How does a protein hold on to a surface that is partly greasy and partly charged? This site, on an ESAT-6 protein secretion system EspG family protein from Pseudonocardiaceae, mixes strands rich in valine, leucine and isoleucine with histidines, an arginine and an aspartate. A binder has to cover nonpolar surface without stranding polar groups away from water.

The target sequence, which may be a single domain, is: MLEHQEILRTRTLVRLLQRTGTEPHATLEKGATWYSREALQQIDAEIHAELARVGLANENGVHPDLLATVEAIGHPELEFYGWISGLHDGAPVDLSVLAGSGRGEAFTLVNNEAAGVVVLASVPARELVDAFLLQLPQQSPANAHALSVPKAKVEGRKGESLSEDSLMRSEVPDAAQRELNEFKRIMGLERTGGGQLYVAARNRSGQRQRAEKPITYLDTAEGRWLVEETPGTGEPMLAAAPATPELLRSRLREAQRTLAD

The starting binder, a nanobody, is: EVQLVESGGGLVQPGGSLRLSCAASGFFSAVFLVIGWVRRAPGKGEELVAYIDLVDRDTWYADSVKGRFTISADISKNTAYLQMNSLRVEDTAVYYCARGRYASTDVGDFSYWGQGTLVTVSS

Structure prediction before any mutation:
């Protein structure tokens, strides 16, 4: 268990994972690079020097707490992860985040691929979902009521049905039409950020199972929105709701429960 | 939110020493990987004094302070330090802690600044 957060080059973590015999998680850089034995020896020496500068290696090898965390990253029993984007000082940032647990270790991992760095920290296992949500950019939930509209009305064919609805506008529009218009307005807002969040866990056989649908949020000038497809009475519905931390936690825990043995 | 809090300023005689601290809060260390110190002397503009890159601990110093000042960081405390030795009257300034995304000698590339701490070097 790490005593504090660590900043490492992404390649360093990936190489340590490779040395445990596991594929890096999808939130880390993909693809194996073939290296000669001599190139690997040089890479390992550079990694050792990097780790030594921050007290994570010495003449006896890599620090045991880092190795334990690397083992948990390589074979997590529970994962919350995703890809997130946002603006910082008007500049776009794209990050991948993994919060995972296994074998008495729990951790968060934030990968900034453009900078080639990861931030790694140990966390209490009981706090894993909250530790994951803390990695999202700070954003207030939208100050609005939740909306639910038929998917067919949003993703259906454009054209004459709207013209027929416009002809009907000589009458007072009903609440369903106002809700649809508001949903379409929200979907048209300029994004300041967003993310797709996933849950995975290992079953009793040790096989990794991932919840089928991501939890998707959008950041706008009006705040954070959770957008999801839900079953309607007889037809699929699209929902947009203010994405409070409580709502996001609830959806992540719901997804986790679908994976329980 | 990112917050930077400087401390350690004060009055000191020429030839003396001070250690400035910059405590940071928030969880954006994967984005703002550089910590710097900027000073503003009375009637003068901003001068970048030093920076440290948190990834590899590379440092840079302005010529006016090289050999006298040392920047360091303690990641476990999310804190950076500026050790100022052999202080001179011309070092009198408000010192600001600042954070940036990448190593740069341009003050404009440091996005977040603290409130500043006053250092006065006077006999």
């Amino acid at each position: 268990m790490l005593e504090h957060q660590e900043i490492l080059r992404t390649r360093t973590l990936v190489r340590l994972l490779q040395r445990t015999g596991t594929e890096p998680h999808a939130t880390l850089e993909k693809g194996a690079t073939w290296y000669s034995r001599e190139a690997l020896q040089q890479i390992d020496a550079e990694i050792h020097a990097e780790l030594a500068r921050v007290g994570l290696a010495n003449e006896n090898g890599v620090h045991p707490d880092l190795l334990a965390t690397v083992e948990a990253i390589g074979h997590p029993e529970l994962e919350f992860y995703g890809w997130i984007s946002g603006l910082h000082d008007g500049a776009p940032v794209d990050l991948s985040v993994l919060a995972g647990s296994g074998r008495g270790e729990a951790f968060t991992l934030v990968n900034n691929e453009a900078a080639g760095v990861v931030v790694l920290a140990s966390v209490p296992a009981r706090e894993l979902v909250d530790a994951f949500l803390l990695q999202l950019p700070q954003q207030s939930p939208a100050n609005a009521h939740a909306l639910s509209v038929p998917k067919a009305k949003v993703e259906g064919r454009k054209g004459e049905s709207l013209s027929e609805d416009s002809l009907m506008r000589s009458e007072v529009p009903d609440a369903a039409q106002r809700e649809l218009n508001e949903f379409k307005r929200i979907m048209g807002l300029e994004r300041t950020g967003g993310g797709q969040l996933y849950v995975a866990a290992r079953n009793r056989s040790g096989q990794r199972q991932r919840a089928e649908k991501p939890i998707t949020y959008l950041d706008t000038a009006e705040g954070r929105w959770l957008v999801e497809e839900t079953p309607g009475t007889g037809e699929p519905m699209l929902a947009a709701a203010p994405a409070t931390p409580e709502l996001l936690r609830s959806r992540l825990r719901e997804a986790q429960r679908t994976l329980a043995d | 939110e990112v917050q930077l809090v400087e401390s350690g300023g004060g009055l000191v005689q020429p030839g003396g020493s001070l250690r400035l601290s910059c405590a940071a809060s928030g969880f954006f260390s994967a984005v703002f990987l550089v910590i710097g110190w900027v000073r503003r002397a009375p009637g003068k503009g901003e001068e970048l004094v030093a920076y440290i890159d948190l990834v590899d601990r590379d440092t840079w110093y302005a010529d006016s302070v090289k050999g006298r000042f040392t920047i360091s960081a303690d990641i476990s405390k999310n804190t950076a330090y500026l050790q100022m030795n052999s202080l001179r009257v011309e070092d009198t300034a408000v010192y600001y802690c600042a954070r940036g995304r990448y190593a740069s000698t341009d003050v404009g590339d440091f996005s977040y600044w603290g409130q500043g701490t006053l250092v006065t070097v006077s006999s």

Every structure here is computed, and every outcome comes from evaluating those modelled interfaces, with nothing measured. Numbering runs sequentially along each chain and follows no antibody scheme. Each candidate is built on, and compared with, the best design so far, called the baseline. Substitutions always belong to the binder, whose binding loops are CDR1, CDR2 and CDR3.

What does F28V + L33M + R101T + S111R do to the starting design?

Prediction: It is disfavored by the calculation. In the baseline, L33 in CDR1 rests on target V117 and S111 in CDR3 hydrogen-bonds to target D89, while binder F28 and R101 only graze the surface. Arginine might seem a natural partner for that aspartate, but the candidate has no reliable pose to show such a pairing.

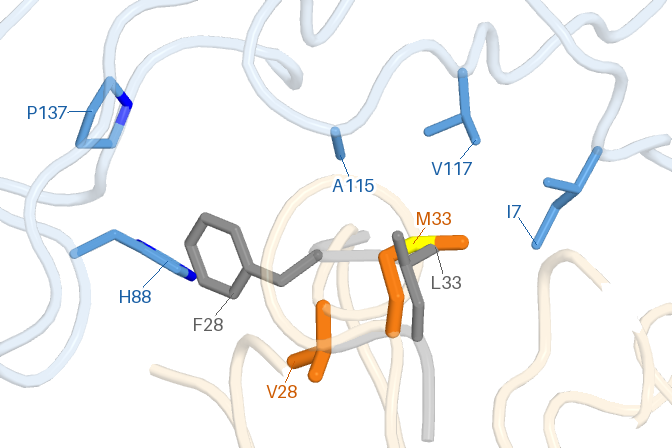
F28V and L33M near target V117 and P137, with old side chains gray, new ones orange and target residues blue. In every panel, a dashed line is a polar contact in that particular model; the text counts only contacts that most of the models share.

How does F27T + S29H + V31Y + D56K fare?

Prediction: The calculation strongly disfavors it. Binder V31 normally lies against target L95, and D56 in CDR2 forms a salt bridge with target R9. Lysine would face that arginine with a like charge, a plausible cost, though the new geometry is uncertain.

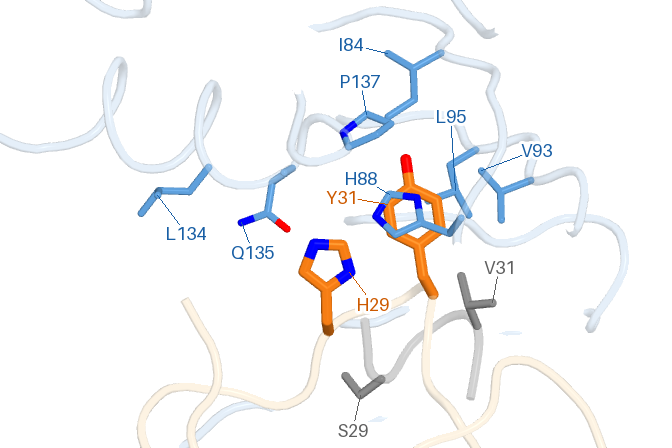
V31Y and S29H with target H88, V93 and L95.

What about F27Y + A30S + L54Y?

Prediction: This set is strongly disfavored. Binder A30 sits against target V110 and V119, with a backbone hydrogen bond to target N112, and binder L54 touches target I7. Hydroxyl groups may suit these greasy neighbors poorly, but no dependable pose confirms it.

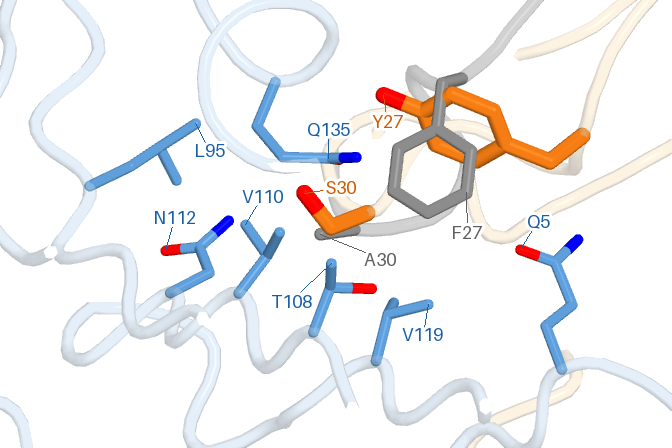
A30S and F27Y, laid onto the baseline pose, with target V110, N112 and V119.

Does F28I + A30L + V31L + F32Y change the picture?

Prediction: It is disfavored by a wide margin. All the changes fall in CDR1, where V31 meets target L95 and F32 meets target H88. The candidate cannot be placed with confidence, and one possibility is that leucine overfills the space alanine occupies beside the target valines.

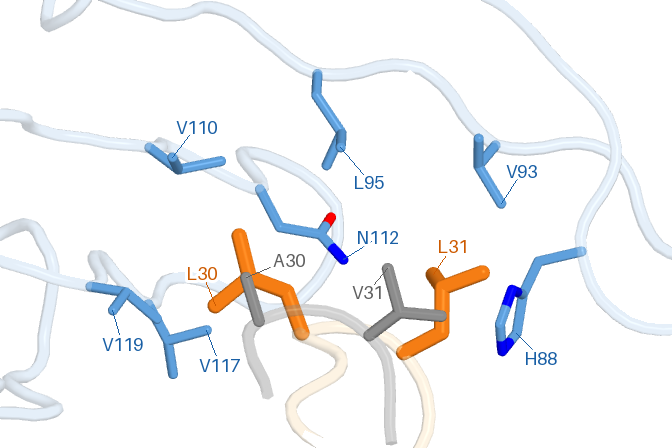
A30L and V31L with target L95, V110 and V119.

And the related F28I + A30L + V31I?

Prediction: Again the candidate is strongly disfavored. Keeping binder F32 and offering isoleucine to target L95 does not restore a trustworthy pose. Suspicion falls on the shared F28I and A30L, which these candidates cannot separate.

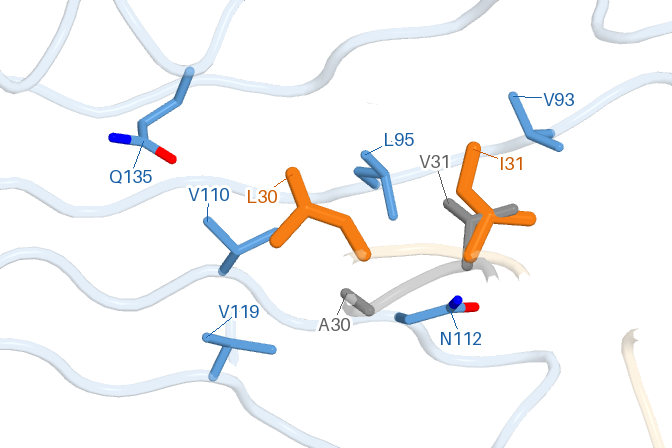
A30L and V31I with target V93, L95 and V110.

What follows from F28Y + D56I + R101T?

Prediction: The calculation disfavors it heavily. Binder F28 and R101 make only glancing contacts, so the clearest chemical loss is the charge that D56 presents to target R9. Isoleucine cannot form that salt bridge, and the new contacts are unresolved.

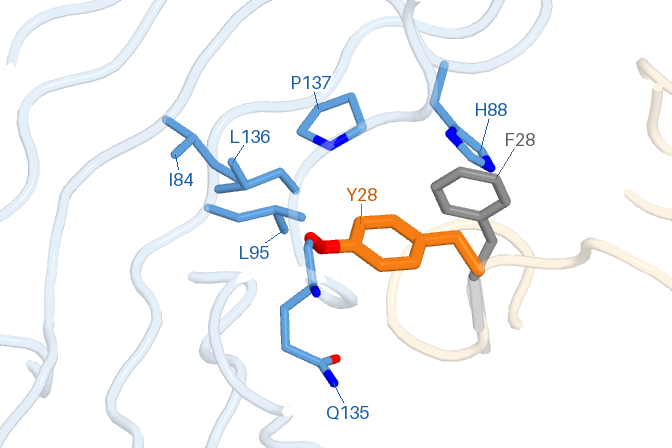
F28Y with target Q135, L136 and P137.

How does F28L + V31I + F32Y + S111H compare?

Prediction: It is favored by the calculation and becomes the baseline, with all four substitutions carried forward. Where F28 merely brushed target P137, L28 lies against target Q5 and V119 and makes a backbone hydrogen bond to that glutamine. I31, one carbon larger than valine, keeps target L95 and also reaches H88 and V93.

Y32 retains the contact with target H88 and adds a hydrogen bond, which phenylalanine's side chain cannot offer. H111 preserves the hydrogen bond to target D89 while also pressing against it. Elsewhere, binder F27 gains target L134 and binder A30 loses target V119. Fuller packing with added polar bonds probably explains the gain, but the credit belongs to the set.

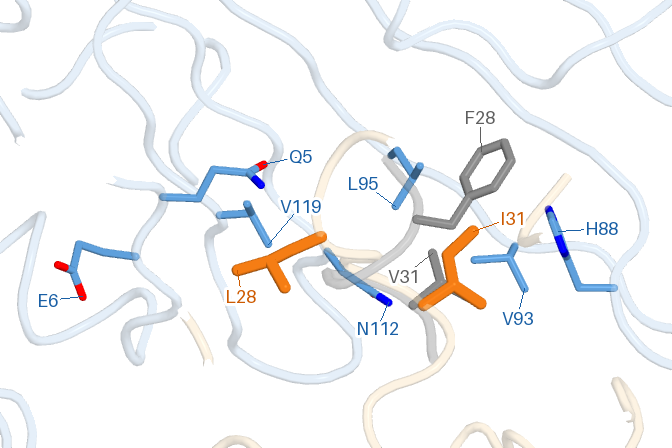
F28L and V31I, with the old binder laid onto the new pose, near target Q5, H88, V93, L95 and V119.

What happens with F27N + Y32H + L33V?

Prediction: The candidate is disfavored. Binder F27 leans on target L134 and Q135, whereas N27 meets target Q5. H32 hydrogen-bonds to target D89 but gives up tyrosine's hold on target H88. V33 keeps target V117, and both it and binder V55 gain target I7, while binder A30 loses target V110. The new contacts apparently fail to repay the lost ones.

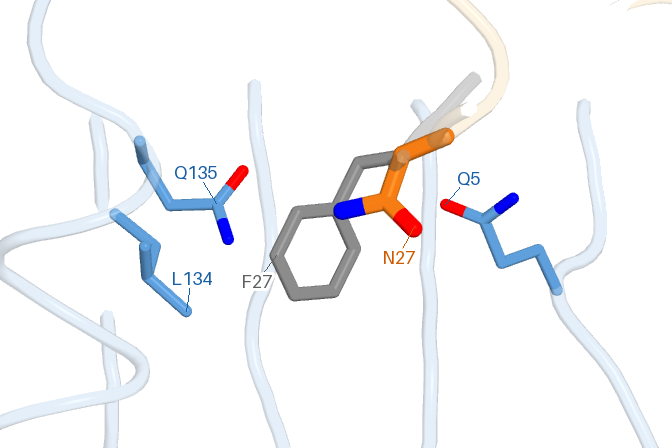
F27N with target Q5, L134 and Q135.

Where does F27S + S29F + R57Q land?

Prediction: It is sharply disfavored. Serine removes the ring that lies on target L134 and Q135, and phenylalanine adds bulk where binder S29 skims target V119. Binder R57 hardly reaches target V54. Lost packing or crowding could be responsible, but the model is too uncertain to say.

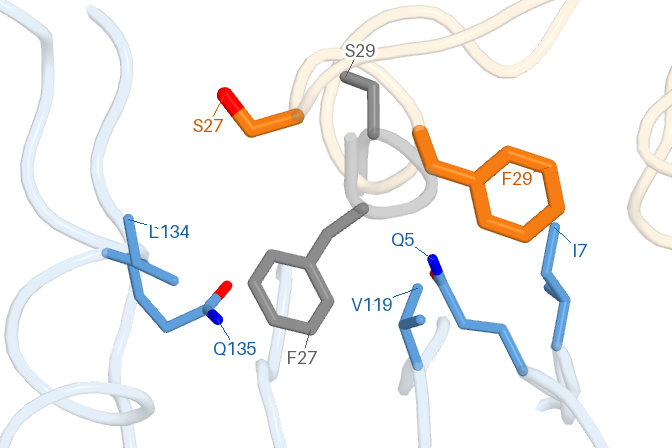
F27S and S29F with target V119, L134 and Q135.

What is the effect of L28I + A30S + R101P + H111S?

Prediction: The calculation strongly disfavors this combination. In this baseline, binder R101 forms a salt bridge with target D89, which binder H111 also engages. Proline removes the charge and restricts the backbone, while the CDR1 substitutions alter side chains facing target Q5, V119 and V110. With no firm pose, either loop could be at fault.

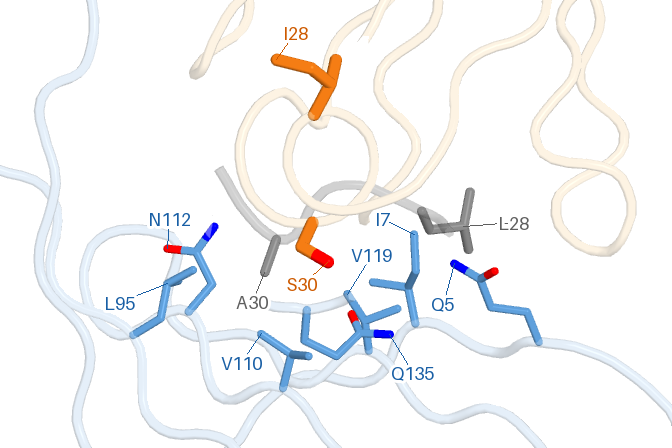
A30S and L28I with target Q5, V110 and V119.

How about L28F + I31V + R101P + H111D?

Prediction: It too is heavily disfavored. Binder positions 28 and 31 revert to residues that made fewer contacts at the start. Target D89 loses its arginine partner and is offered another aspartate, so repulsion is plausible, although no reliable arrangement emerges.

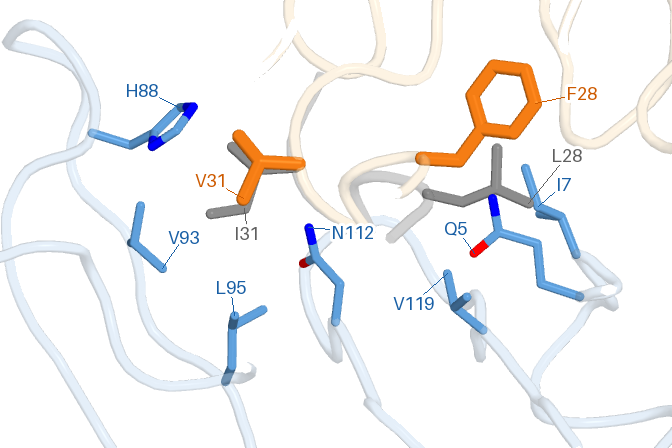
I31V and L28F with target Q5, H88, V93 and L95.

What comes of L28I + A30L + D109S + H111S?

Prediction: The result is strongly disfavored. Binder D109 has no lasting target contact, but L28, A30 and H111 all do. The pose is unsettled, and crowding by leucine near target V110 remains a reasonable guess.

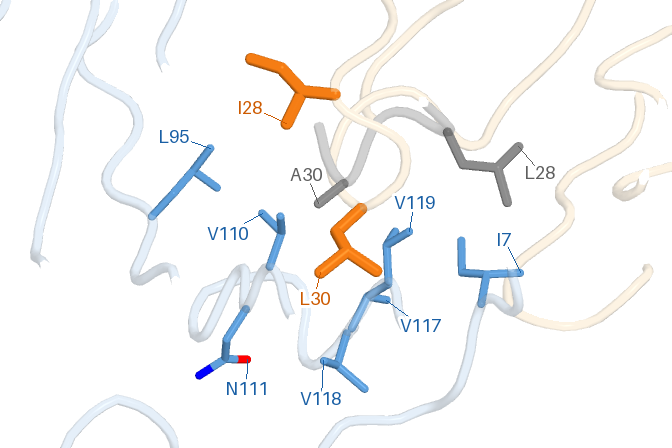
A30L and L28I, laid onto the baseline pose, with target I7, V110 and V119.

How is F27W + A30L + Y32H judged?

Prediction: It is disfavored by a large margin. The side chains facing target L134 and V110 both grow, and the tyrosine bonded to target H88 is replaced. No credible pose results, which fits a size limit at binder position 30 without proving one.

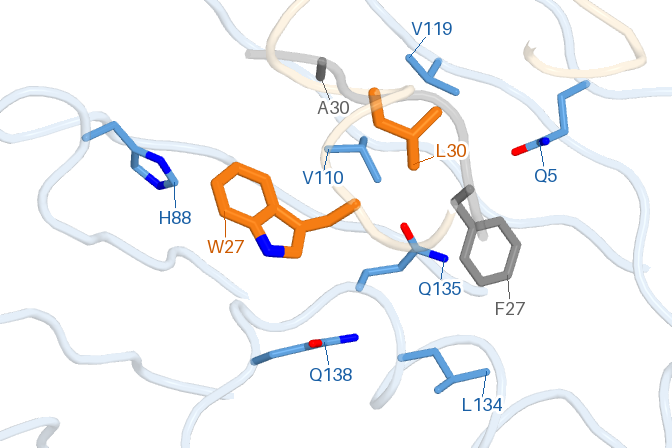
F27W and A30L, laid onto the baseline pose, with target V110, L134 and Q135.

What does L28Q + A30D + R101H bring?

Prediction: The calculation sharply disfavors it. Polar groups replace the nonpolar side chains on target V119 and V110, and burying aspartate is usually costly. Histidine, mostly neutral, is also a poor substitute for arginine opposite target D89. These are inferences from the baseline, since the candidate's placement is unclear.

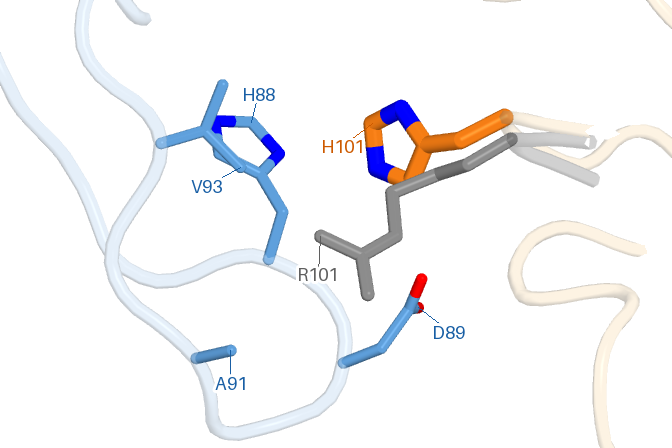
R101H, laid onto the baseline pose, with target H88, D89 and A91.

And F27M + I31S + V55D + H111R?

Prediction: This candidate is strongly disfavored. Serine is unlikely to cover target H88, V93 and L95 as I31 does. Binder V55 touches target R9 and V117, so aspartate might attract the arginine but would bring charge against the valine. The modelling yields no convincing pose.

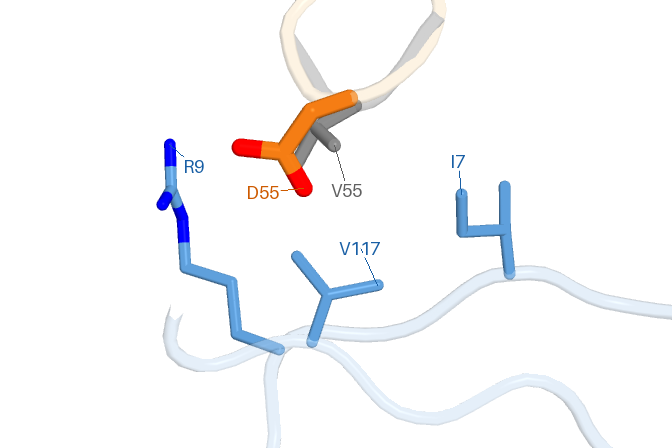
V55D, laid onto the baseline pose, with target I7, R9 and V117.

What does G100A + F110W + Y112D do?

Prediction: The calculation favors it, and all three substitutions enter the baseline. None of these CDR3 positions contacts the target consistently, before or after. Elsewhere, binder L28 gains target E6, Y32 hydrogen-bonds to target D89, and V55 reaches target I7. Binder F27 leaves target L134 and Q135, and L28 loses its backbone bond to target Q5. A change in loop shape may be responsible, but direct contacts do not explain the gain.

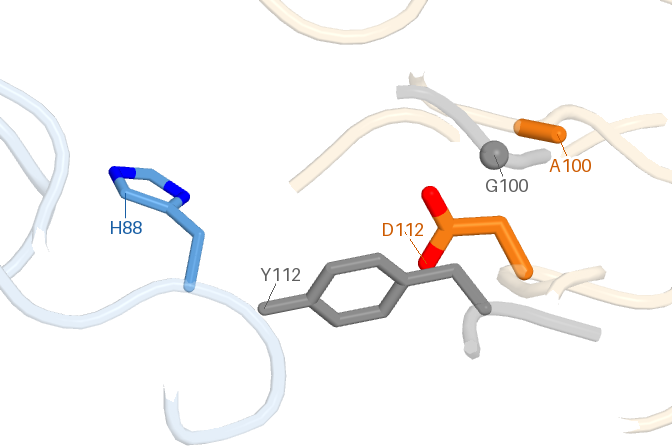
Y112D and G100A with target H88.

How does I31L + L33I + V55L + R57E perform?

Prediction: It is strongly disfavored. L31 keeps target V93 and L95 but loses H88, and I33 stays on target V117. L55 trades target V117 for L8, binder L54 gains target I7, and E57 loses a faint touch on target V54. Also gone are binder L28's contact with target E6, Y32's bond to target D89 and D56's salt bridge to target R9. Side-chain shape seems to matter even among similar residues, although the charge reversal beside D56 could also contribute.

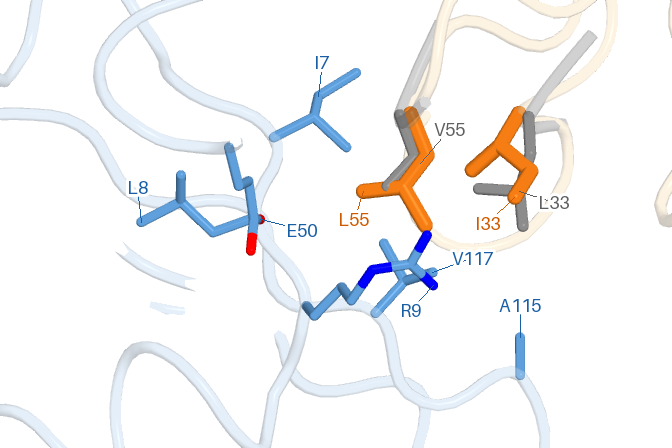
V55L and L33I with target I7, L8, R9 and V117.

The best design overall is F28L + V31I + F32Y + G100A + F110W + S111H + Y112D. The calculation strongly favors it over the start, with moderate confidence in its predicted interface.

Its sequence is: EVQLVESGGGLVQPGGSLRLSCAASGFLSAIYLVIGWVRRAPGKGEELVAYIDLVDRDTWYADSVKGRFTISADISKNTAYLQMNSLRVEDTAVYYCARARYASTDVGDWHDWGQGTLVTVSS

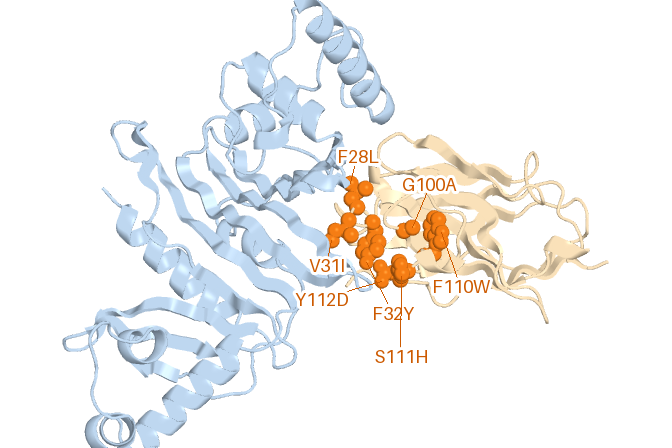
The whole final complex, with the target pale blue, the binder pale orange and side chains that differ from the start as orange spheres.

For this target, the predictions favor a closely fitted nonpolar surface built mainly from CDR1. Binder L28 lies along target Q5, E6 and I7, a small A30 meets target V110 and makes a backbone bond to target N112, I31 covers target H88, V93 and L95, and L33 rests on target V117. In CDR2, V55 extends the patch over target I7, R9 and V117, while framework S76 touches target H4.

They also favor matched polar partners: an acidic D56 for target R9, Y32 and H111 against target D89, and R101 hydrogen-bonding to the target backbone at H88 and A91. Binder A100, W110 and D112 appear to help indirectly, as a group. Because substitutions always come in sets, the warnings are patterns: avoid bulk or polarity at binder position 30, polar residues in the greasy patch, and removal of the charges at 56 and 101, and do not assume that leucine, isoleucine and valine are interchangeable.